A binder at this site had to cover an exposed, partly greasy surface of helix and strand, in which methionines, an alanine and a tyrosine lay among polar and charged side chains. The problem was to shield the nonpolar atoms from water without leaving the polar ones short of partners. The target was the biopolymer transport protein ExbD/TolR from Oxalobacteraceae, possibly a single domain of it, and the binder was a nanobody (VHH). All structures and binding effects described here were computed, and none were measured.

Target sequence: MVNIDIDFDGTILWDGNVIPDHASLEEHMRAVAAIPDQPEMHLRPNKLVAYKTVASVMAAAQRLGVTKIGMVGNEQFVD

Starting nanobody: QVQLQESGGGLVQAGGSLRLSCAASRSISDADSMNWYRQPPGMQRELVATIFRLGIIFYADSVKGRFTISRDRARNTVYLQMNSLKPEDTGVYYCNAEYYNPSLDDLDDYWGQGTQVTVSS

Predicted starting complex, target first:
Amino acid sequence: MVNIDIDFDGTILWDGNVIPDHASLEEHMRAVAAIPDQPEMHLRPNKLVAYKTVASVMAAAQRLGVTKIGMVGNEQFVD
Amino acid sequence: QVQLQESGGGLVQAGGSLRLSCAASRSISDADSMNWYRQPPGMQRELVATIFRLGIIFYADSVKGRFTISRDRARNTVYLQMNSLKPEDTGVYYCNAEYYNPSLDDLDDYWGQGTQVTVSS
């Protein structure tokens, strides 16, 4: 399981470690996507974080082939 | 290019319900997200709800528990069910789709023309 925290100022933490930029986030996601049985990824945005930051993280995950991602405390089903 | 057409807006009494539809000219299954925004009178456009390609849904706090976003992939249509409407929900509601553009390594935004929702007290 991988926890991605997004702090109120947009700082991204990957299992508690700060992700300094977009390229690093993408490298972490590529590594997860390369695992045949991907771990569950839990996105935990701070209540105050800007939506655009959350959307950017989700778009990267979707584009880079992450298939097991959910939002903690706000799990939703579609389709 | 993607064309989005909203429908279902109108005048409704406070406490009432409306269902907005957004028909897309391109497969919504390929969009990274489908979004509803609204622009209240004299204010900036604000996000209302999002459905991501993988099915994760996000709502603005002001509408959570009252609004429901959904999609019908077969009909290329996204919906916003709005219940327990309040006068502050008044505004123009816009459908927005984001598609990844690999040439620009960025998301392309496509917008509908909007549908008016007016909630009277």

Residues were numbered sequentially along each chain, without an antibody numbering scheme. In the starting model, the binder's N35 and T50 hydrogen-bonded to target Y51, while F52 lay against target Y51, A55 and M58. The backbones of binder D32, R53 and L54 hydrogen-bonded to target Q62, and CDR3 reached target K52, A59 and R63. Each step made one or more swaps in the template, meaning the best design up to that point, and was compared with it.

The first step, I56V in CDR2, was predicted to be beneficial. Isoleucine had touched target M58 and M71, whereas the shorter valine also contacted I69 and G70, perhaps because it settled closer to the strand. Elsewhere, a salt bridge from binder E98 to target K52 disappeared, as did an unfavorable approach of binder D105 to target E26. V56 entered the template.

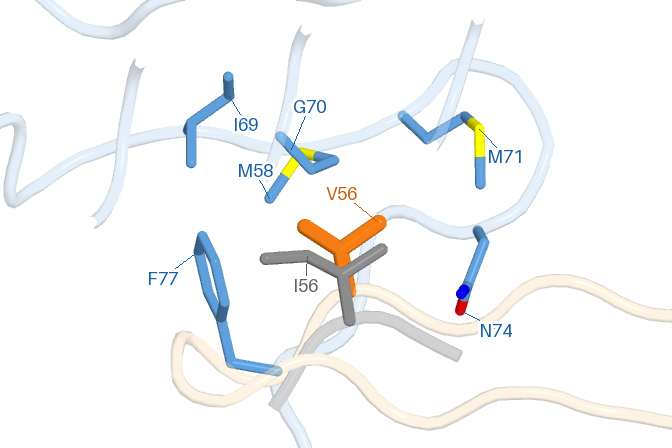
I56V beside target M58, I69, G70 and M71, with the old side chain in gray, the new one in orange and target residues in blue. In every panel, a dashed line is a polar contact in that particular model; the text counts only contacts that most of the models share.

N35Y+T50F+L54W+G55I, spanning CDR1 and CDR2, was predicted to be strongly deleterious, and no reliable complex emerged. The swaps replaced two hydrogen-bond partners of target Y51 with rings, and enlarged both the leucine against target Q62 and I69 and the adjacent glycine. Crowding was a plausible cause, although no single swap could be blamed.

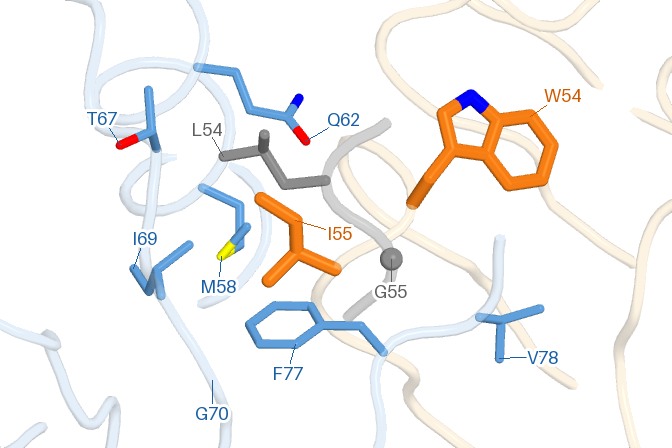
L54W and G55I overlaid on the earlier design's pose, near target M58, Q62, I69 and V78.

For F58M in CDR2, the predicted effect was neutral. Phenylalanine had rested on target Y51 and M71; methionine kept M71 and exchanged Y51 for V54. One nonpolar contact apparently made up for another, and the template retained F58.

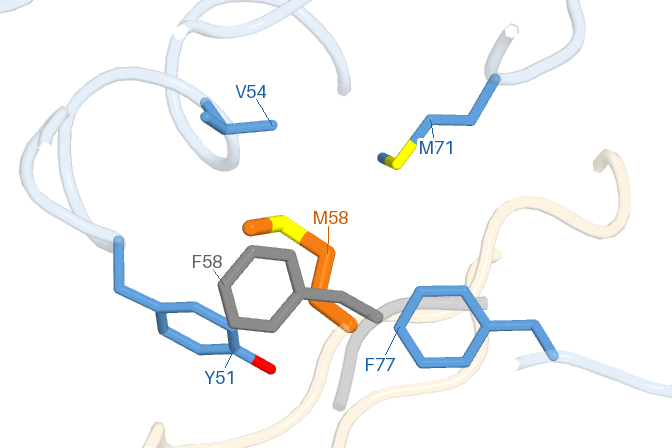
F58M with target Y51, V54, M71 and F77.

T50A, also in CDR2, was predicted to be beneficial. Alanine gave up the threonine's hydrogen bond to target Y51 but still lay against that residue. Binder D32 gained a further hydrogen bond to target Q62, and F58 reached target V54. The smaller side chain may have let its neighbors fit better, and A50 was carried forward.

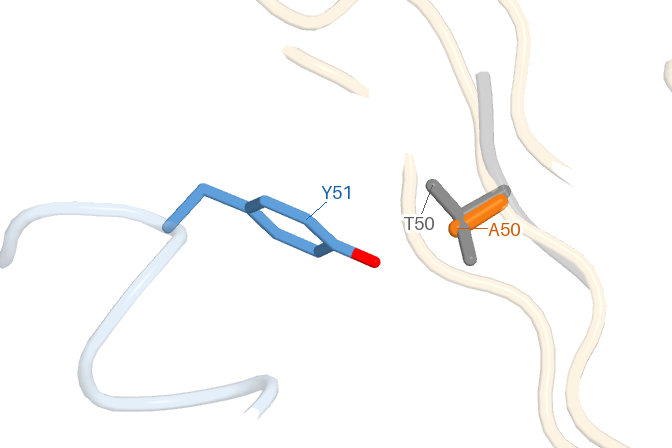
T50A next to target Y51.

A deleterious effect was predicted for A50T+V56I+E98Y+D105N, which reversed both accepted swaps and altered CDR3. The binder shifted, with Y98 meeting target Y51, K52 and A55, N105 hydrogen-bonding to target H22, and R45 pairing with target D79. T50 regained its hydrogen bond, but position 56 lost target M58 and M71, and F58 lost target Y51 and V54. The new peripheral contacts seemed not to repay the losses at the center.

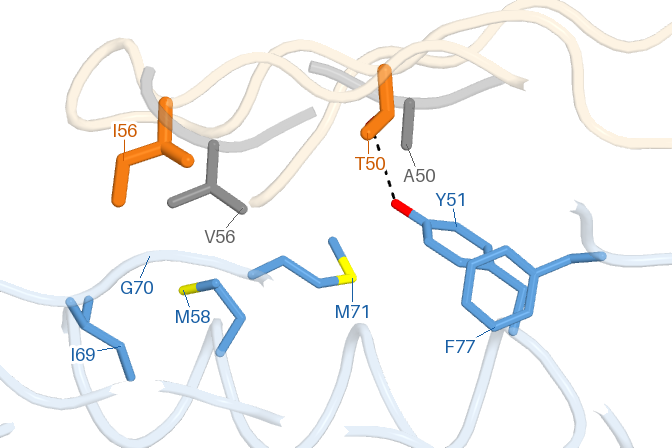
V56I and A50T with target Y51, M58, I69 and M71.

The CDR2 combination F52H+R53K+L54Y+Y59Q was predicted to be highly deleterious and left the binder without a dependable placement. It put a polar ring where F52 had covered target Y51, A55 and M58. It also changed two residues bonded to target Q62 and one whose backbone bonded to target N74, so the cause could not be isolated.

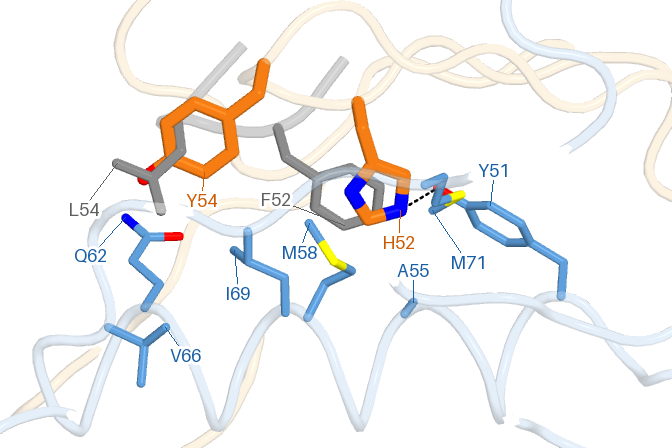
L54Y and F52H near target Y51, A55, M58 and Q62.

F52L alone was predicted to be strongly deleterious. With leucine in place of the ring that had spanned target Y51, A55 and M58, the model found no convincing binding mode. Since both residues are hydrophobic, the size and flat shape of phenylalanine probably mattered.

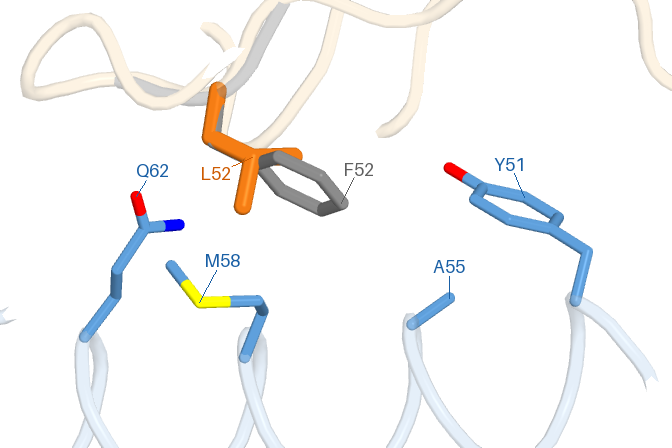
F52L superimposed on the earlier design's pose, with target Y51, A55, M58 and Q62.

The prediction for F52L+F58V+Y100I was also severely deleterious, with no trustworthy complex. Besides F52, this step removed the ring lying on target Y51, V54, M71 and N74, and the CDR3 tyrosine against target R63. F52L had already produced such a result by itself, so little could be learned about the other two swaps.

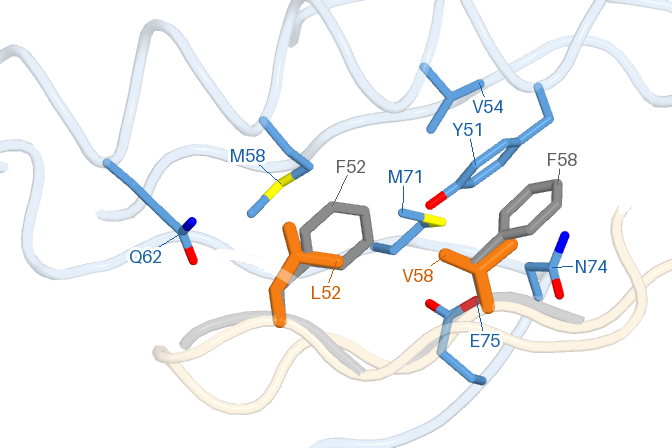
F52L and F58V overlaid on the earlier design's pose, near target Y51, V54, M58 and M71.

S33A+A50T+V56I+F58R was predicted to be deleterious. R58 formed a salt bridge with target E75 and kept M71, but lacked the phenylalanine's contacts with Y51, V54 and N74. The binder shifted: I56 held only target M58, A33 and T50 merely grazed target Y51, and F52 left that tyrosine. Although binder E98 picked up Y51, the new polar contacts apparently did not offset the poorer nonpolar fit.

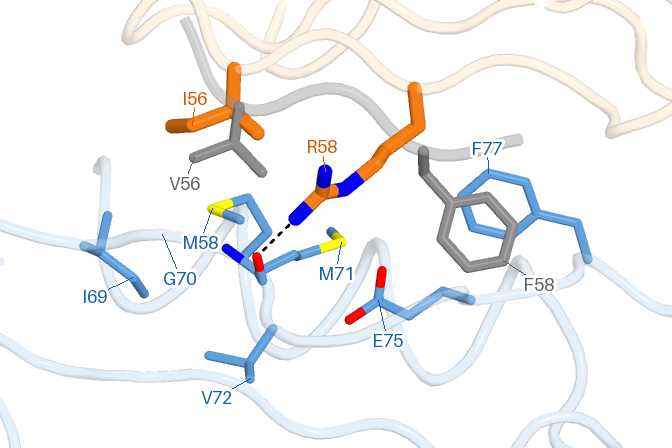
F58R and V56I with target M58, I69, M71 and E75.

For N35M+V56W+I57K, the predicted effect was strongly deleterious, and the binder's position became uncertain. Methionine could not reproduce the hydrogen bond from N35 to target Y51, and tryptophan was probably too large for the space valine had occupied among target M58, I69 and M71. Position 57 had made only faint contact. The individual contributions remained unresolved.

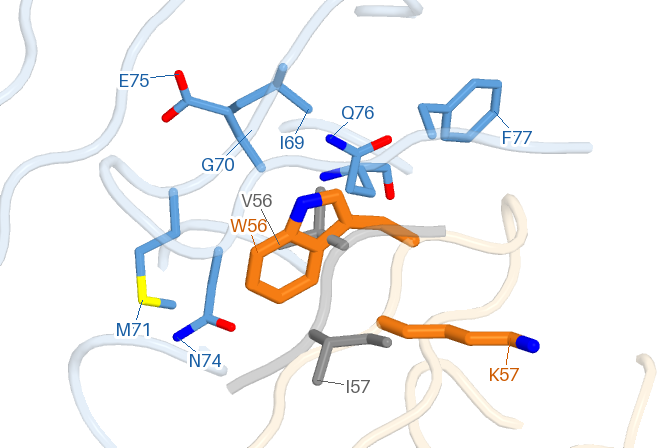
V56W and I57K beside target I69, G70, M71 and N74.

D32S+R53K+I57L+N101D, spread over all three CDRs, was predicted to be beneficial. S32 preserved the aspartate's hydrogen bonds to target Q62, K53 kept only the bond made through its backbone, and neither L57 nor D101 touched the target consistently. Elsewhere, binder L107 settled on target A59 and D109 formed a salt bridge with target K52, while F58 lost target V54. The gain may have been indirect and could not be assigned to one swap. All four joined the template.

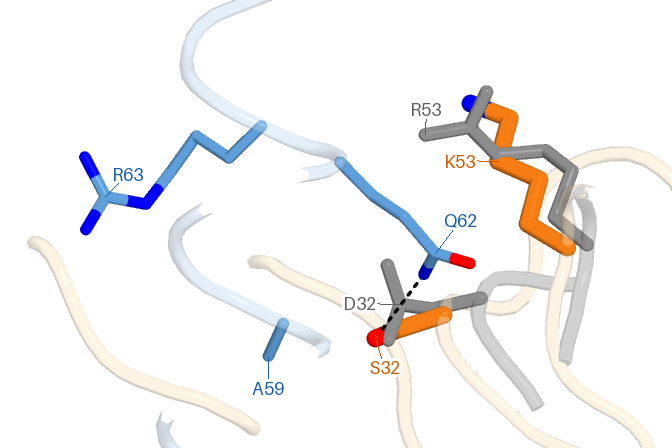
D32S and R53K with target A59, Q62 and R63.

A strongly deleterious outcome was predicted for F52I+G55Y+L57W+D109K, for which no credible complex was obtained. Isoleucine replaced the ring on target Y51, A55 and M58, and two residues without stable contacts became bulky aromatics. Lysine also put a positive charge where D109 had paired with target K52. Given the result for F52L, losing the ring may have been enough.

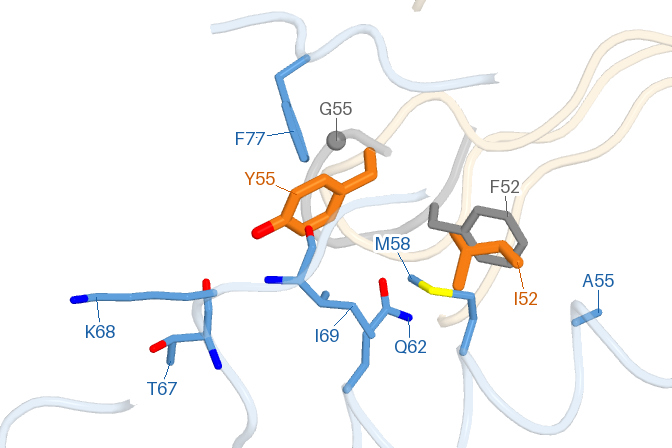
F52I and G55Y laid over the earlier design's pose, near target A55, M58, Q62 and I69.

L57R in CDR2 was predicted to be neutral. Arginine reached target V78, whereas leucine had lacked a regular partner. This contact at the rim seemed to add little, and L57 stayed in the template.

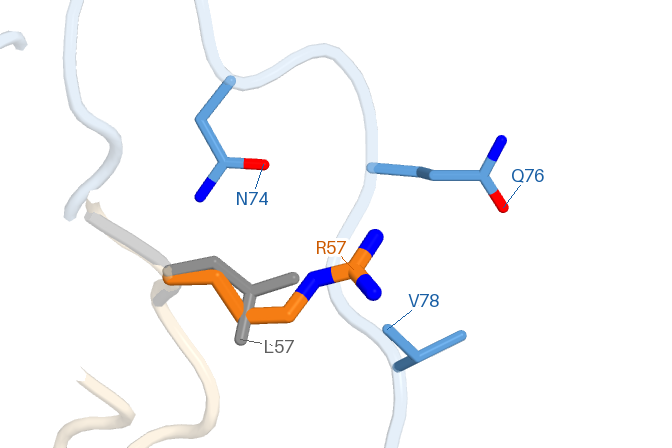
L57R with target N74, Q76 and V78.

N35E+F52Y+K53Y+Y59S was predicted to be severely deleterious. Y53 made broad contact with target M58, A61, Q62 and I69 and hydrogen-bonded to the backbone of V66. However, E35, A50 and Y52 no longer engaged target Y51, the backbone bonds from positions 32, 53 and 54 to target Q62 vanished, and S59 lost the bond to target N74. The added aromatic surface appeared to be a poor substitute for these anchors.

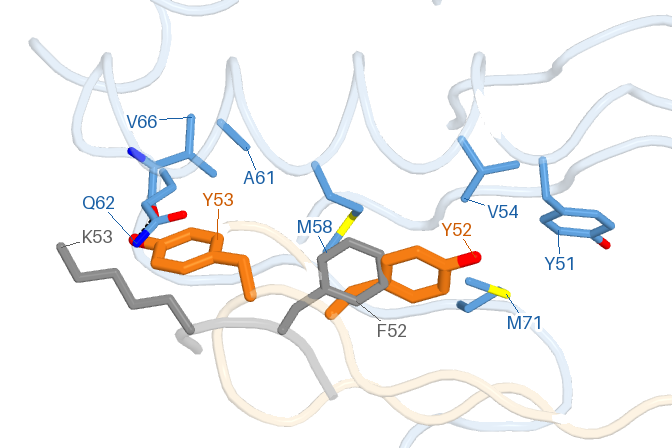
F52Y and K53Y among target Y51, V54, M58, A61, Q62 and V66.

For F58M+E98L+D109S, the prediction was beneficial. Binder M58 contacted target Y51, V54 and M71, gaining V54 and dropping N74 relative to phenylalanine. The two CDR3 swaps removed salt bridges to target K52, leaving L98 lightly touching target Y51 and A55, and S109 without a lasting contact. Binder S33 gained a hydrogen bond to target Y51, and L107 extended to target A55. Exposed salt bridges often yield little because water competes for the charges, which may explain why they were dispensable. F58M had been neutral on an earlier template, so credit went only to the combination, which became the new template.

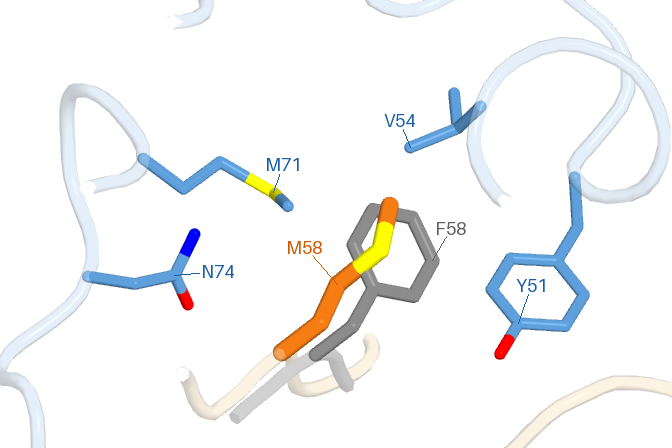
F58M beside target Y51, V54, M71 and N74.

On this template, F52L was again predicted to be strongly deleterious. Removing the ring from target Y51, A55 and M58 left no well-defined complex, suggesting that the surrounding improvements had not reduced the dependence on it.

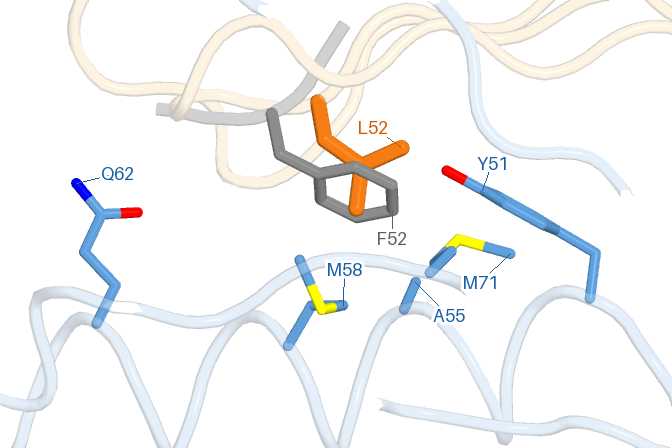
F52L with target Y51, A55, M58, Q62 and M71.

The predicted effect of S32T+I51T+L54I+V56I was highly deleterious. T32 touched target A59, I54 lay against target M58, Q62 and I69, and I56 exchanged target I69 for G70; position 51 remained out of contact. Positions 32, 53 and 54 all lost their hydrogen bonds to target Q62. Branching close to the backbone at 32 and 54 may have distorted the loops that made those bonds, although neither swap was tested alone.

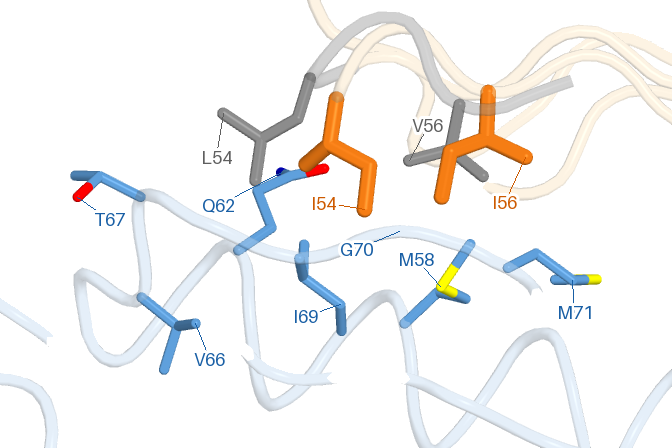
L54I and V56I near target M58, Q62, I69, G70 and M71.

F52S+L57V+L107K was predicted to be strongly deleterious, and the binder could not be placed reliably. Serine removed the ring covering target Y51, A55 and M58, while lysine introduced a charge where L107 had covered target A55 and A59. Position 57 had only brushed the target. The result fitted the earlier losses of F52 but did not separate the swaps.

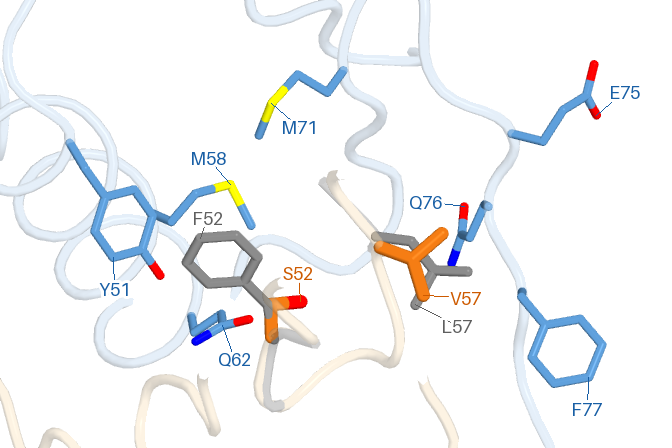
F52S and L57V superimposed on the earlier design's pose, with target Y51, M58, Q62 and E75.

The best design overall was the template produced by F58M+E98L+D109S, which also carried I56V, T50A and D32S+R53K+I57L+N101D. It was predicted to bind far better than the starting nanobody, and its interface was modelled with confidence.

Final nanobody: QVQLQESGGGLVQAGGSLRLSCAASRSISDASSMNWYRQPPGMQRELVAAIFKLGVLMYADSVKGRFTISRDRARNTVYLQMNSLKPEDTGVYYCNALYYDPSLDDLDSYWGQGTQVTVSS

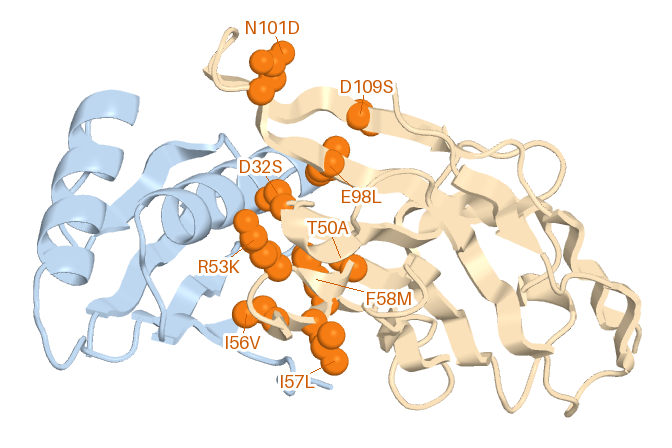
The whole final complex, with the target in pale blue, the binder in pale orange and side chains that differ from the start as orange spheres.

The predictions favored a close-fitting nonpolar center built on binder F52, over target Y51, A55 and M58. Every variant that replaced this phenylalanine fared far worse, though only leucine was tested alone. Around it, they favored a small alanine at binder position 50, valine over isoleucine at 56 against target M58, I69 and M71, and methionine or phenylalanine at 58 near target Y51 and M71. In the best design, binder L107 also covered target A55 and A59, and Y100 lay on target R63.

Two polar anchors accompanied this center: target Y51, hydrogen-bonded to binder S33 and N35, and target Q62, held largely by the backbones of binder S32, K53 and L54. Salt bridges to target K52 appeared dispensable and position 57 tolerated modest variation, while binder D105 remained unfavorably close to target E26. The predictions argued against losing the F52 ring, against combinations that added bulk at positions 54 to 56, and against trading central packing or the Q62 hydrogen bonds for new contacts at the rim.